The target was 6-carboxytetrahydropterin synthase, an enzyme of queuosine biosynthesis.

Target sequence: MAYFSTKRFGPISTGHRQWKDTGHCSRIHGYGRTVKIVFSATTLDDKLWVVDFGGLKDFRKWLEEQWDHNVLVASDDPKLNILKQMEQEGLVKLNIMDVKKGHGPGIEGSCKHLFDYLNPIIEKQSGGRCWVHSIEIWEHENNSAIYETYKSTFKR

The starting minibinder, 68 residues long: GLSLAEVVSRLENAPGVVAYLDDDGNIIVVRSRSGNDAGLEPFRERLRRDIDSYSEAELRAQLAAQES

Predicted starting complex, target first:
Amino acid sequence: MAYFSTKRFGPISTGHRQWKDTGHCSRIHGYGRTVKIVFSATTLDDKLWVVDFGGLKDFRKWLEEQWDHNVLVASDDPKLNILKQMEQEGLVKLNIMDVKKGHGPGIEGSCKHLFDYLNPIIEKQSGGRCWVHSIEIWEHENNSAIYETYKSTFKR
Amino acid sequence: GLSLAEVVSRLENAPGVVAYLDDDGNIIVVRSRSGNDAGLEPFRERLRRDIDSYSEAELRAQLAAQES
Repeated sequence: MAYFSTKRFGPISTGHRQWKDTGHCSRIHGYGRTVKIVFSATTLDDKLWVVDFGGLKDFRKWLEEQWDHNVLVASDDPKLNILKQMEQEGLVKLNIMDVKKGHGPGIEGSCKHLFDYLNPIIEKQSGGRCWVHSIEIWEHENNSAIYETYKSTFKR
Repeated sequence: GLSLAEVVSRLENAPGVVAYLDDDGNIIVVRSRSGNDAGLEPFRERLRRDIDSYSEAELRAQLAAQES
């Protein structure tokens, strides 16, 4: 009933902090983040593919710009002034994640960030034939988050 | 497509997992496989805000169906 294709990205050297964490994750720390994206399609395209890899070239560049040697922080981080001073001094490159959109510096909110960027592109390019089924981000071998979609016709 | 009752049955808020309905009408499942699921909290907040509205819409749909 559906076709699937996968693509992996990374590792990408990414720093972050989760300011609401009362433990170790409230400090700036980093991982080599890797990503697995599963695409789903109702039919194959004219080349018998689930997804056109041309669109993934731009996504790869975007992902590297967002993560590589960046420090991801939440838009509501109470230490933003200090963090911006560090950026002004050349100590970090900040990526400020919009928490109002459900984005965040942790891998859970980062999954949604990637989905919100990539999925509209994939659906538009395929005329709705293909979409992002899931995004999984590992911060290291043992820790990951997964964002999975299940198509529905229900509207609020 | 899914009925409201079917959607409600697929929602979830449990250790390591949140399932909610996005703005496009898809079921989203977010899982944390790290033992620390603090990063799920924004998704839990979304679900908590929405749950009362789903229950009210479900009740209205059930009442409308009484004429069938």

The site ran along the target's strand from N143 to Y150, between a helix bearing E108 and K112 and a tail ending in F154, K155 and R156. The binder's second strand paired with that strand, flanked by its own helices. All structures and outcomes here were computed, and none was tested experimentally. Each design was compared with its parent, the best design up to that point.

## L40F and Y54A

Summary for L40F with Y54A: a large predicted setback. Binder L40 had rested against target E108, whereas the phenylalanine only grazed E148 and Y150 in a shifted pose. Trimming binder Y54 removed a light touch on target R156, and binder N36 lost its hydrogen bond to target D21. The bulkier ring may have fitted poorly beside the target's helix.

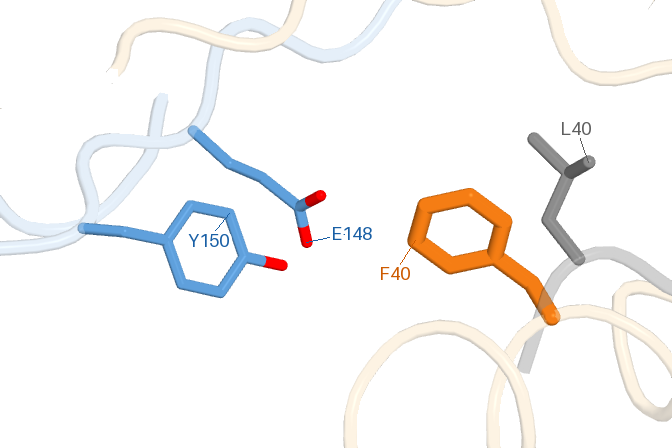
L40F near target E148 and Y150, with the old binder laid onto the new pose, the old side chain gray, the new one orange and target residues blue. Each close-up shows one of several predicted models, with close polar atoms joined by dashes; the text counts only contacts that most of the models share.

## I27N and Y54D

I27N with Y54D is worth a look, because it sharply impaired predicted binding. Binder I27 had paired its backbone with target Y150, and Y54 had brushed target R156, but the variant could not be placed reliably. Asparagine favors strands less than isoleucine does, which may have undermined the pairing.

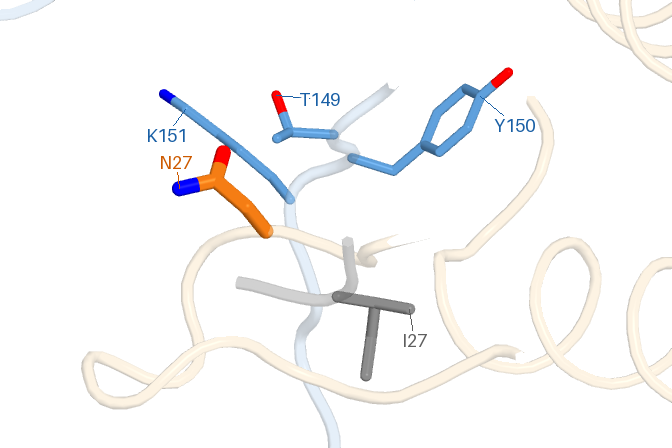
I27N beside target T149, Y150 and K151.

## I27V and R46Q

The modeled complex suggested that I27V with R46Q left binding about the same. Valine, also branched and suited to strands, kept the backbone bond to target Y150. Glutamine on the binder's second helix removed a positive charge near target R156, with no net benefit. The parent was kept.

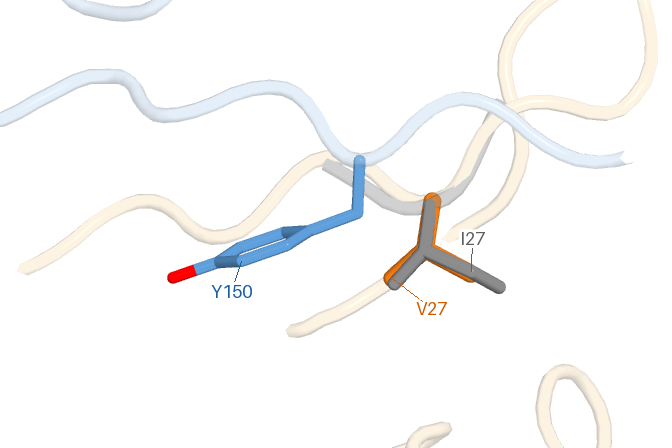
I27V beside target Y150.

## V7I and R46E

Swapped into the parent, V7I and R46E greatly weakened predicted binding. Binder V7, in the first helix, had leaned on target F154, and isoleucine lost that contact. Glutamate at 46 might have attracted target R156 but only skimmed it, forming no salt bridge.

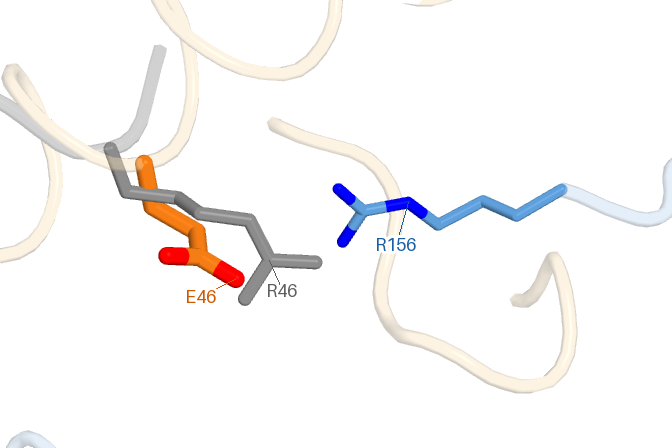
R46E near target R156.

## R31N and A57E

Summary for R31N with A57E: a large predicted improvement. Binder N31 kept the backbone bond to target I146. On the third helix, E57 reached target F154, which alanine had not steadily touched, and binder S34 gained hydrogen bonds to target E108 and N143. Glutamate's longer chain plausibly helped cover the ring, though neither edit was tested alone. Both were carried forward.

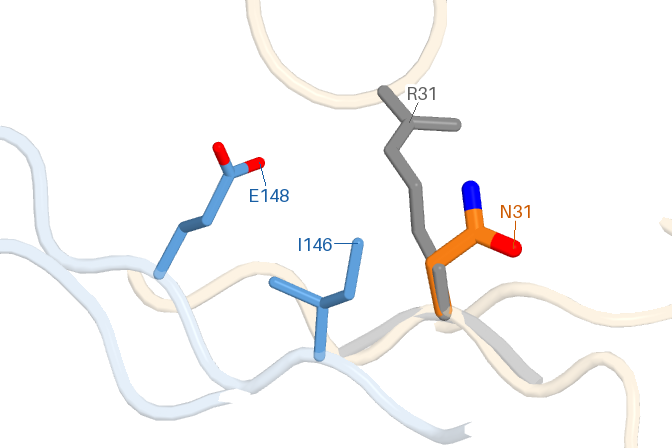
R31N beside target I146 and E148.

## G25Q and I27K

G25Q with I27K deserves attention because predicted binding fell steeply. Binder G25 had made a backbone bond to target S152, while I27 both paired with and lay against target Y150. No dependable pose remained. As with asparagine, a polar replacement may have served poorly where a branched hydrophobic residue had sat.

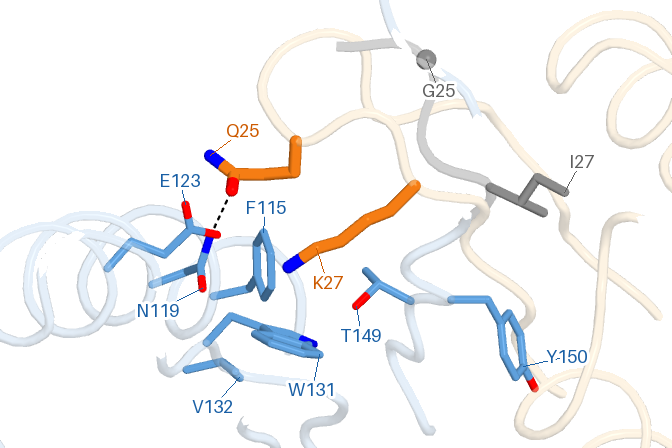
I27K and G25Q with target F115, N119, E123, W131, V132, T149 and Y150.

## V29G and S34R

Modeling suggested that V29G with S34R loosened binding greatly. Binder V29 had paired with target E148 and touched Y150, and S34 had bonded to target E108 and N143. The variant found no convincing placement. Glycine could have made the strand too flexible, and arginine could have crowded the serine's niche.

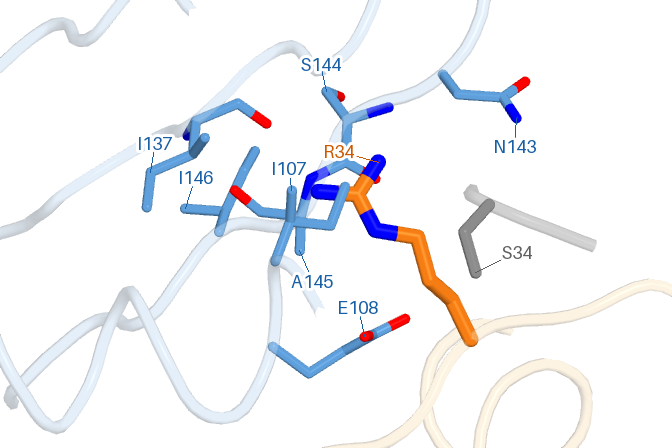
S34R laid onto the parent's pose, among target I107, E108, I137 and N143 to I146.

## N26H and A65E

Introduced into the parent, N26H and A65E severely impaired predicted binding. Binder H26 reproduced the asparagine's contacts with target K151 and S152. Glutamate at 65, however, lost the alanine's contact with target Y150, and binder I27 also left that ring. This hinted that a charge was unwelcome there.

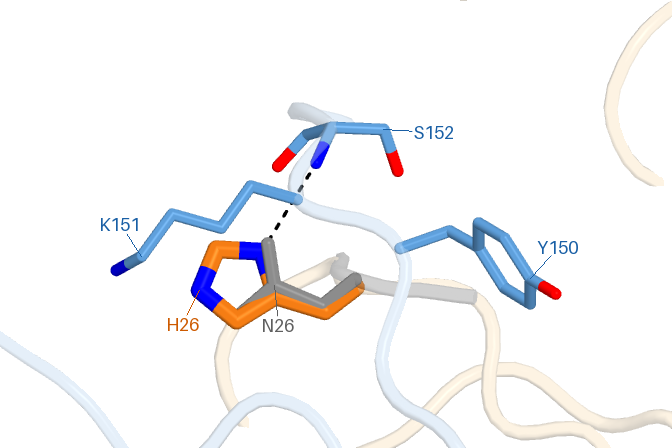
N26H beside target Y150, K151 and S152.

## Q62I and A65L

Summary for Q62I with A65L: a predicted improvement. Binder L65 lay against target Y150 as alanine had, presumably offering more hydrophobic surface. Position 62 made no steady target contact before or after. Binder S53 gained a backbone bond to target R156, while L21 and I27 gave up their packing against target F154 and Y150, respectively. Credit could not be divided, and both edits joined the parent.

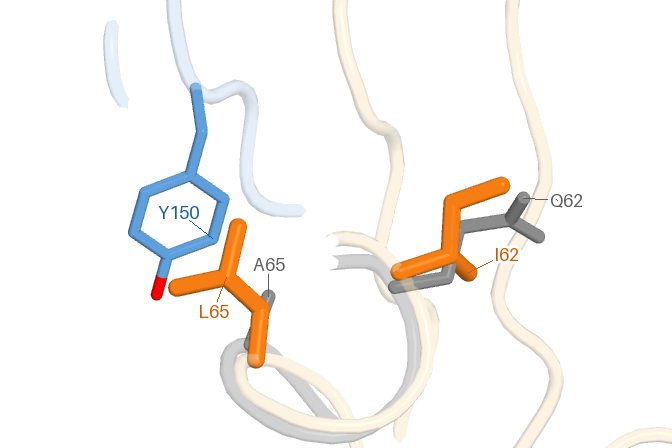
A65L and Q62I, with target Y150.

## D22K and V30Y

D22K with V30Y merits a look, because it markedly reduced predicted binding. Binder V30 had nestled against target Y147, and D22 had been just within reach of target R156. The complex became uncertain. Tyrosine may have been too large beside the target's strand, and lysine may have repelled the arginine.

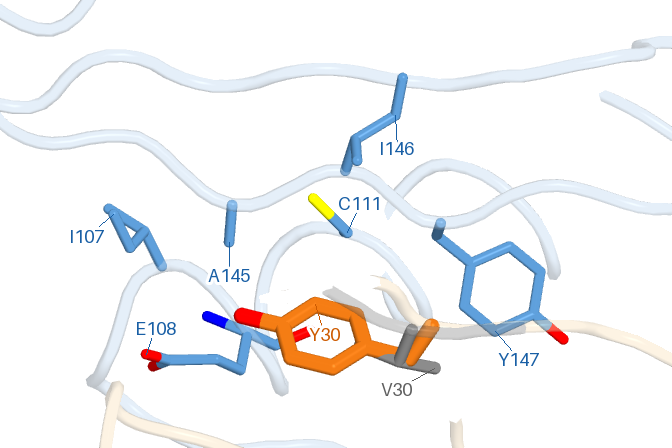
V30Y laid onto the parent's pose, among target I107, E108, C111 and A145 to Y147.

## G25Y and R33Y

The modeled complex indicated that G25Y with R33Y did not appreciably change binding. Both tyrosines kept their backbone bonds, binder 25 to target S152 and binder 33 to target S144. Y25 added contact with target F154 and K155, and Y33 with S144, but binder L21, S53 and Y54 lost contacts with target R156. Gains and losses perhaps cancelled, and the parent stayed.

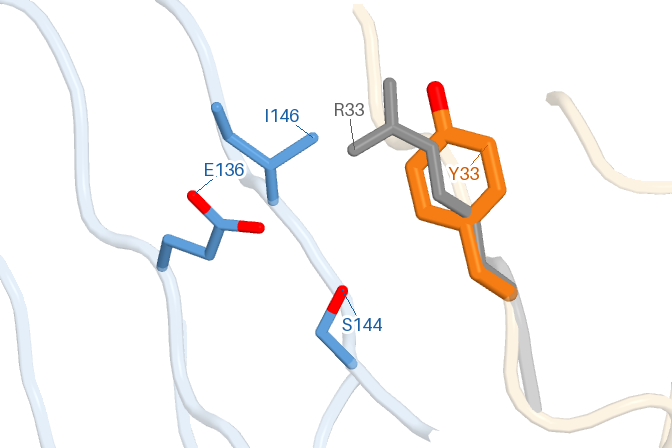
R33Y beside target E136, S144 and I146.

## Y20W and I28L

Placed in the parent, Y20W and I28L lowered predicted binding. Tryptophan in the binder's first strand pressed on target Y147, which tyrosine had only brushed, and L28 still touched target Y147 and T149. Binder F43 lost its contact with Y147, however, possibly displaced by the larger ring, and contacts with target R156 thinned.

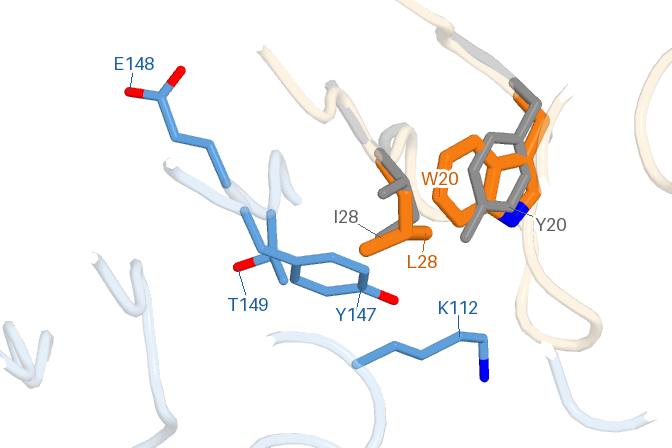
I28L and Y20W near target K112, Y147, E148 and T149.

## S32P and E57A

Summary for S32P with E57A: a major predicted setback. Proline lacks the hydroxyl and backbone NH of serine, and binder position 32 lost its hydrogen bond to target E108. Binder S34 and L40 lost their contacts with E108 too. Alanine at 57 scarcely reached target F154, so both flanks of the site were disturbed.

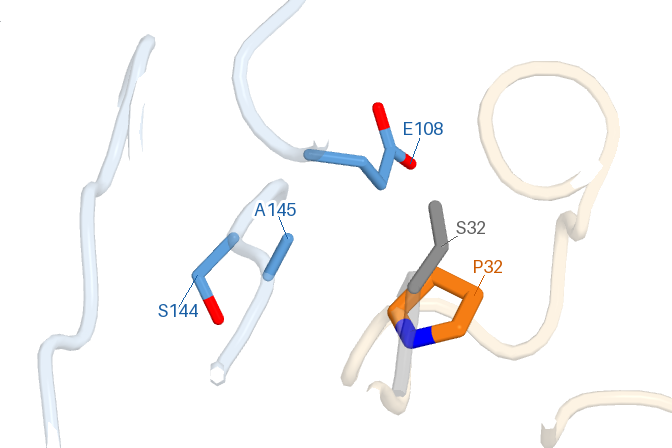
S32P near target E108, S144 and A145.

## S34I and E58T

S34I with E58T is worth examining because it weakened predicted binding. Binder I34 touched target I107 and N143 but gave up the serine's hydrogen bonds to E108 and N143. On the third helix, T58 bonded to the backbone of target K155, replacing the glutamate's contact with F154 and salt bridge to R156. Binder D50 took up a bridge to R156, apparently too little compensation.

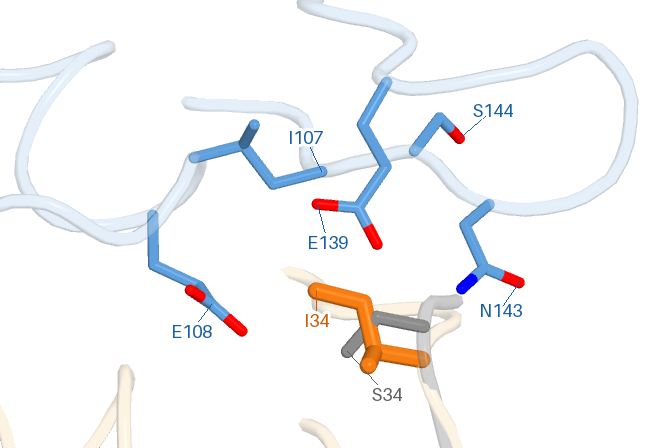
S34I among target I107, E108, E139, N143 and S144.

## L21D and V30G

Modeling indicated that L21D with V30G loosened binding drastically. Binder L21 had lain against target R156 and V30 against target Y147, and no trustworthy pose survived. Both edits replaced hydrophobic strand residues with poor strand formers, so the binder's own sheet may have suffered.

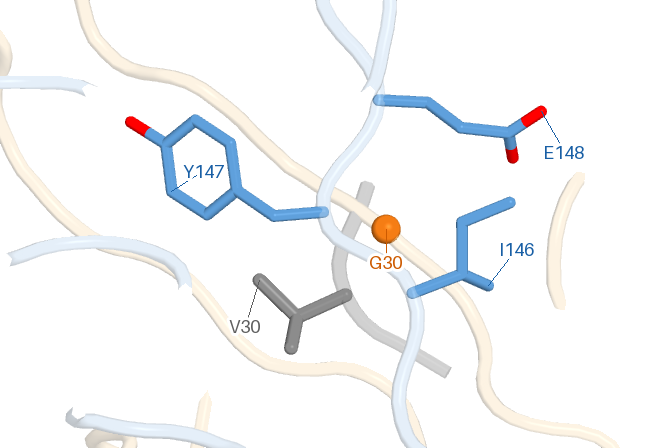
V30G laid onto the parent's pose, beside target I146, Y147 and E148.

## R33K and Y54V

Swapped into the parent, R33K and Y54V strongly impaired predicted binding. Binder R33 had paired its backbone with target S144, and Y54 had rested on target R156. The variant's position was unresolved. Since lysine kept the charge and tyrosine had been tolerated at 33, losing the ring at 54 seemed the likelier cause.

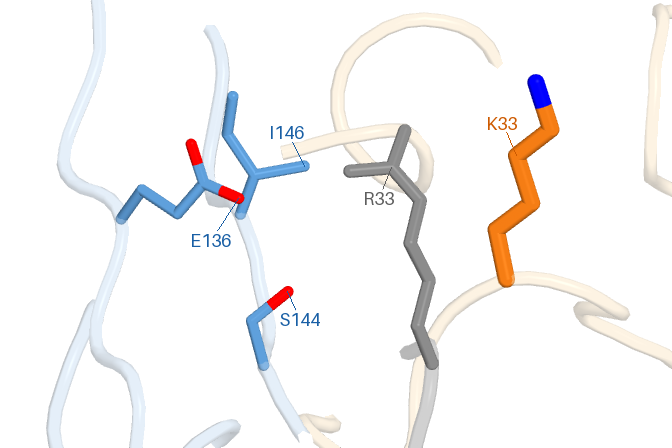
R33K laid onto the parent's pose, beside target E136, S144 and I146.

## L40Q and L65D

Summary for L40Q with L65D: a large predicted setback. Binder L40 had covered target E108 and L65 had covered target Y150. With both leucines made polar, no reliable complex emerged. Burying an amide or a carboxylate without a partner is costly, which could explain the loss at either site.

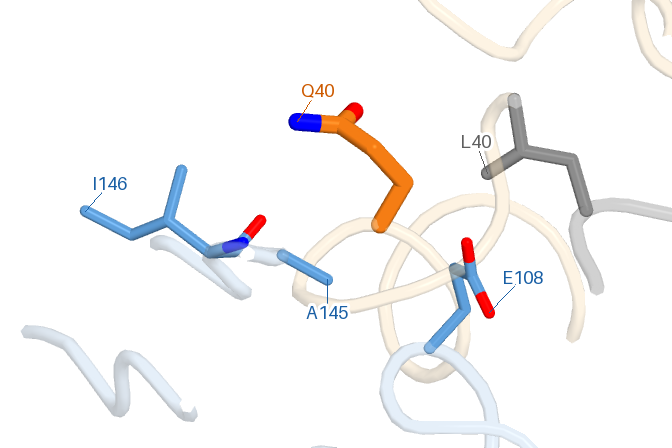
L40Q laid onto the parent's pose, near target E108, A145 and I146.

## I28T and E58N

I28T with E58N is of interest because it cut predicted binding sharply. Binder T28, smaller and more polar than isoleucine, kept target Y147 but lost T149. N58 still touched target F154 but had no charge for the salt bridge to R156. Binder G25 also lost its bond to target S152, suggesting a looser hold on the tail.

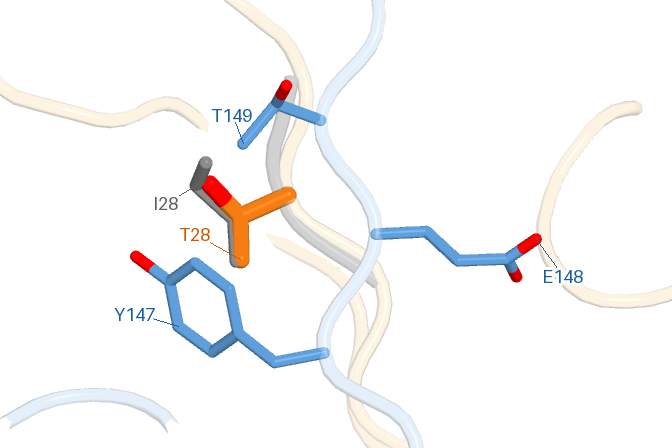
I28T beside target Y147, E148 and T149.

## N36E and E57K

The modeling suggested that N36E with E57K loosened binding considerably. In a binder loop, N36 had hydrogen-bonded to target Q18 and D21, while binder E57 had lain against target F154. The variant had no credible pose. Glutamate may have been repelled by D21, and lysine by the target's positively charged tail.

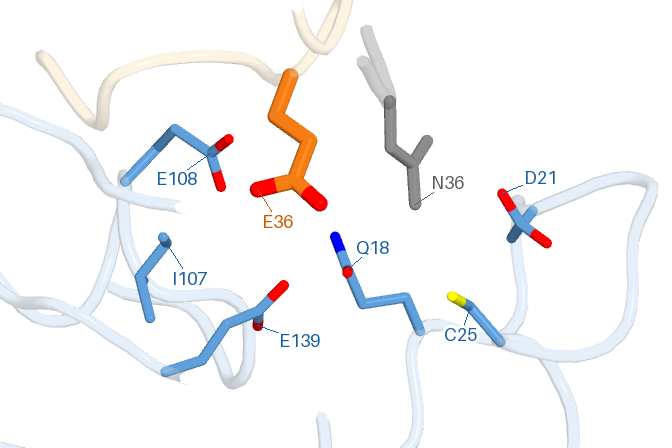
N36E laid onto the parent's pose, among target Q18, D21, C25, I107, E108 and E139.

## What the predictions favored

The best design carried R31N, A57E, Q62I and A65L, and was predicted to bind far better than the start, with a confidently modeled interface.

Its sequence: GLSLAEVVSRLENAPGVVAYLDDDGNIIVVNSRSGNDAGLEPFRERLRRDIDSYSEEELRAILALQES

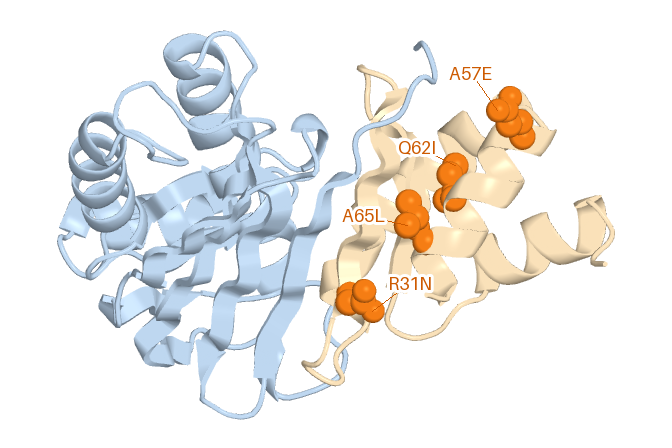
The whole final complex, with the target pale blue, the binder pale orange and side chains that differ from the start as orange spheres.

Because edits came in pairs, preferences at single positions remained inferences. The predictions favored an intact strand, with binder 27, 29, 31 and 33 pairing with target Y150, E148, I146 and S144. Branched hydrophobic residues suited binder 27 to 30, with isoleucine or valine at 27, while 31 accepted asparagine and 25 and 33 tolerated tyrosine.

Around target E108, the predictions favored small hydrogen-bonding serines at binder 32 and 34, beside hydrophobic L40 and F43, with a neutral amide at 36 for target Q18 and D21. Toward the tail they favored leucine at 65 against target Y150, glutamates at 57 and 58 against F154, the latter also bridging to R156, and L21 and Y54 against R156.

The predictions argued against glycine, proline or polar replacements for hydrophobic residues in the pairing strand, aromatic bulk at binder 30 or 40, acidic residues at 36 or 65, and removing the ring at 54 or the charge at 58.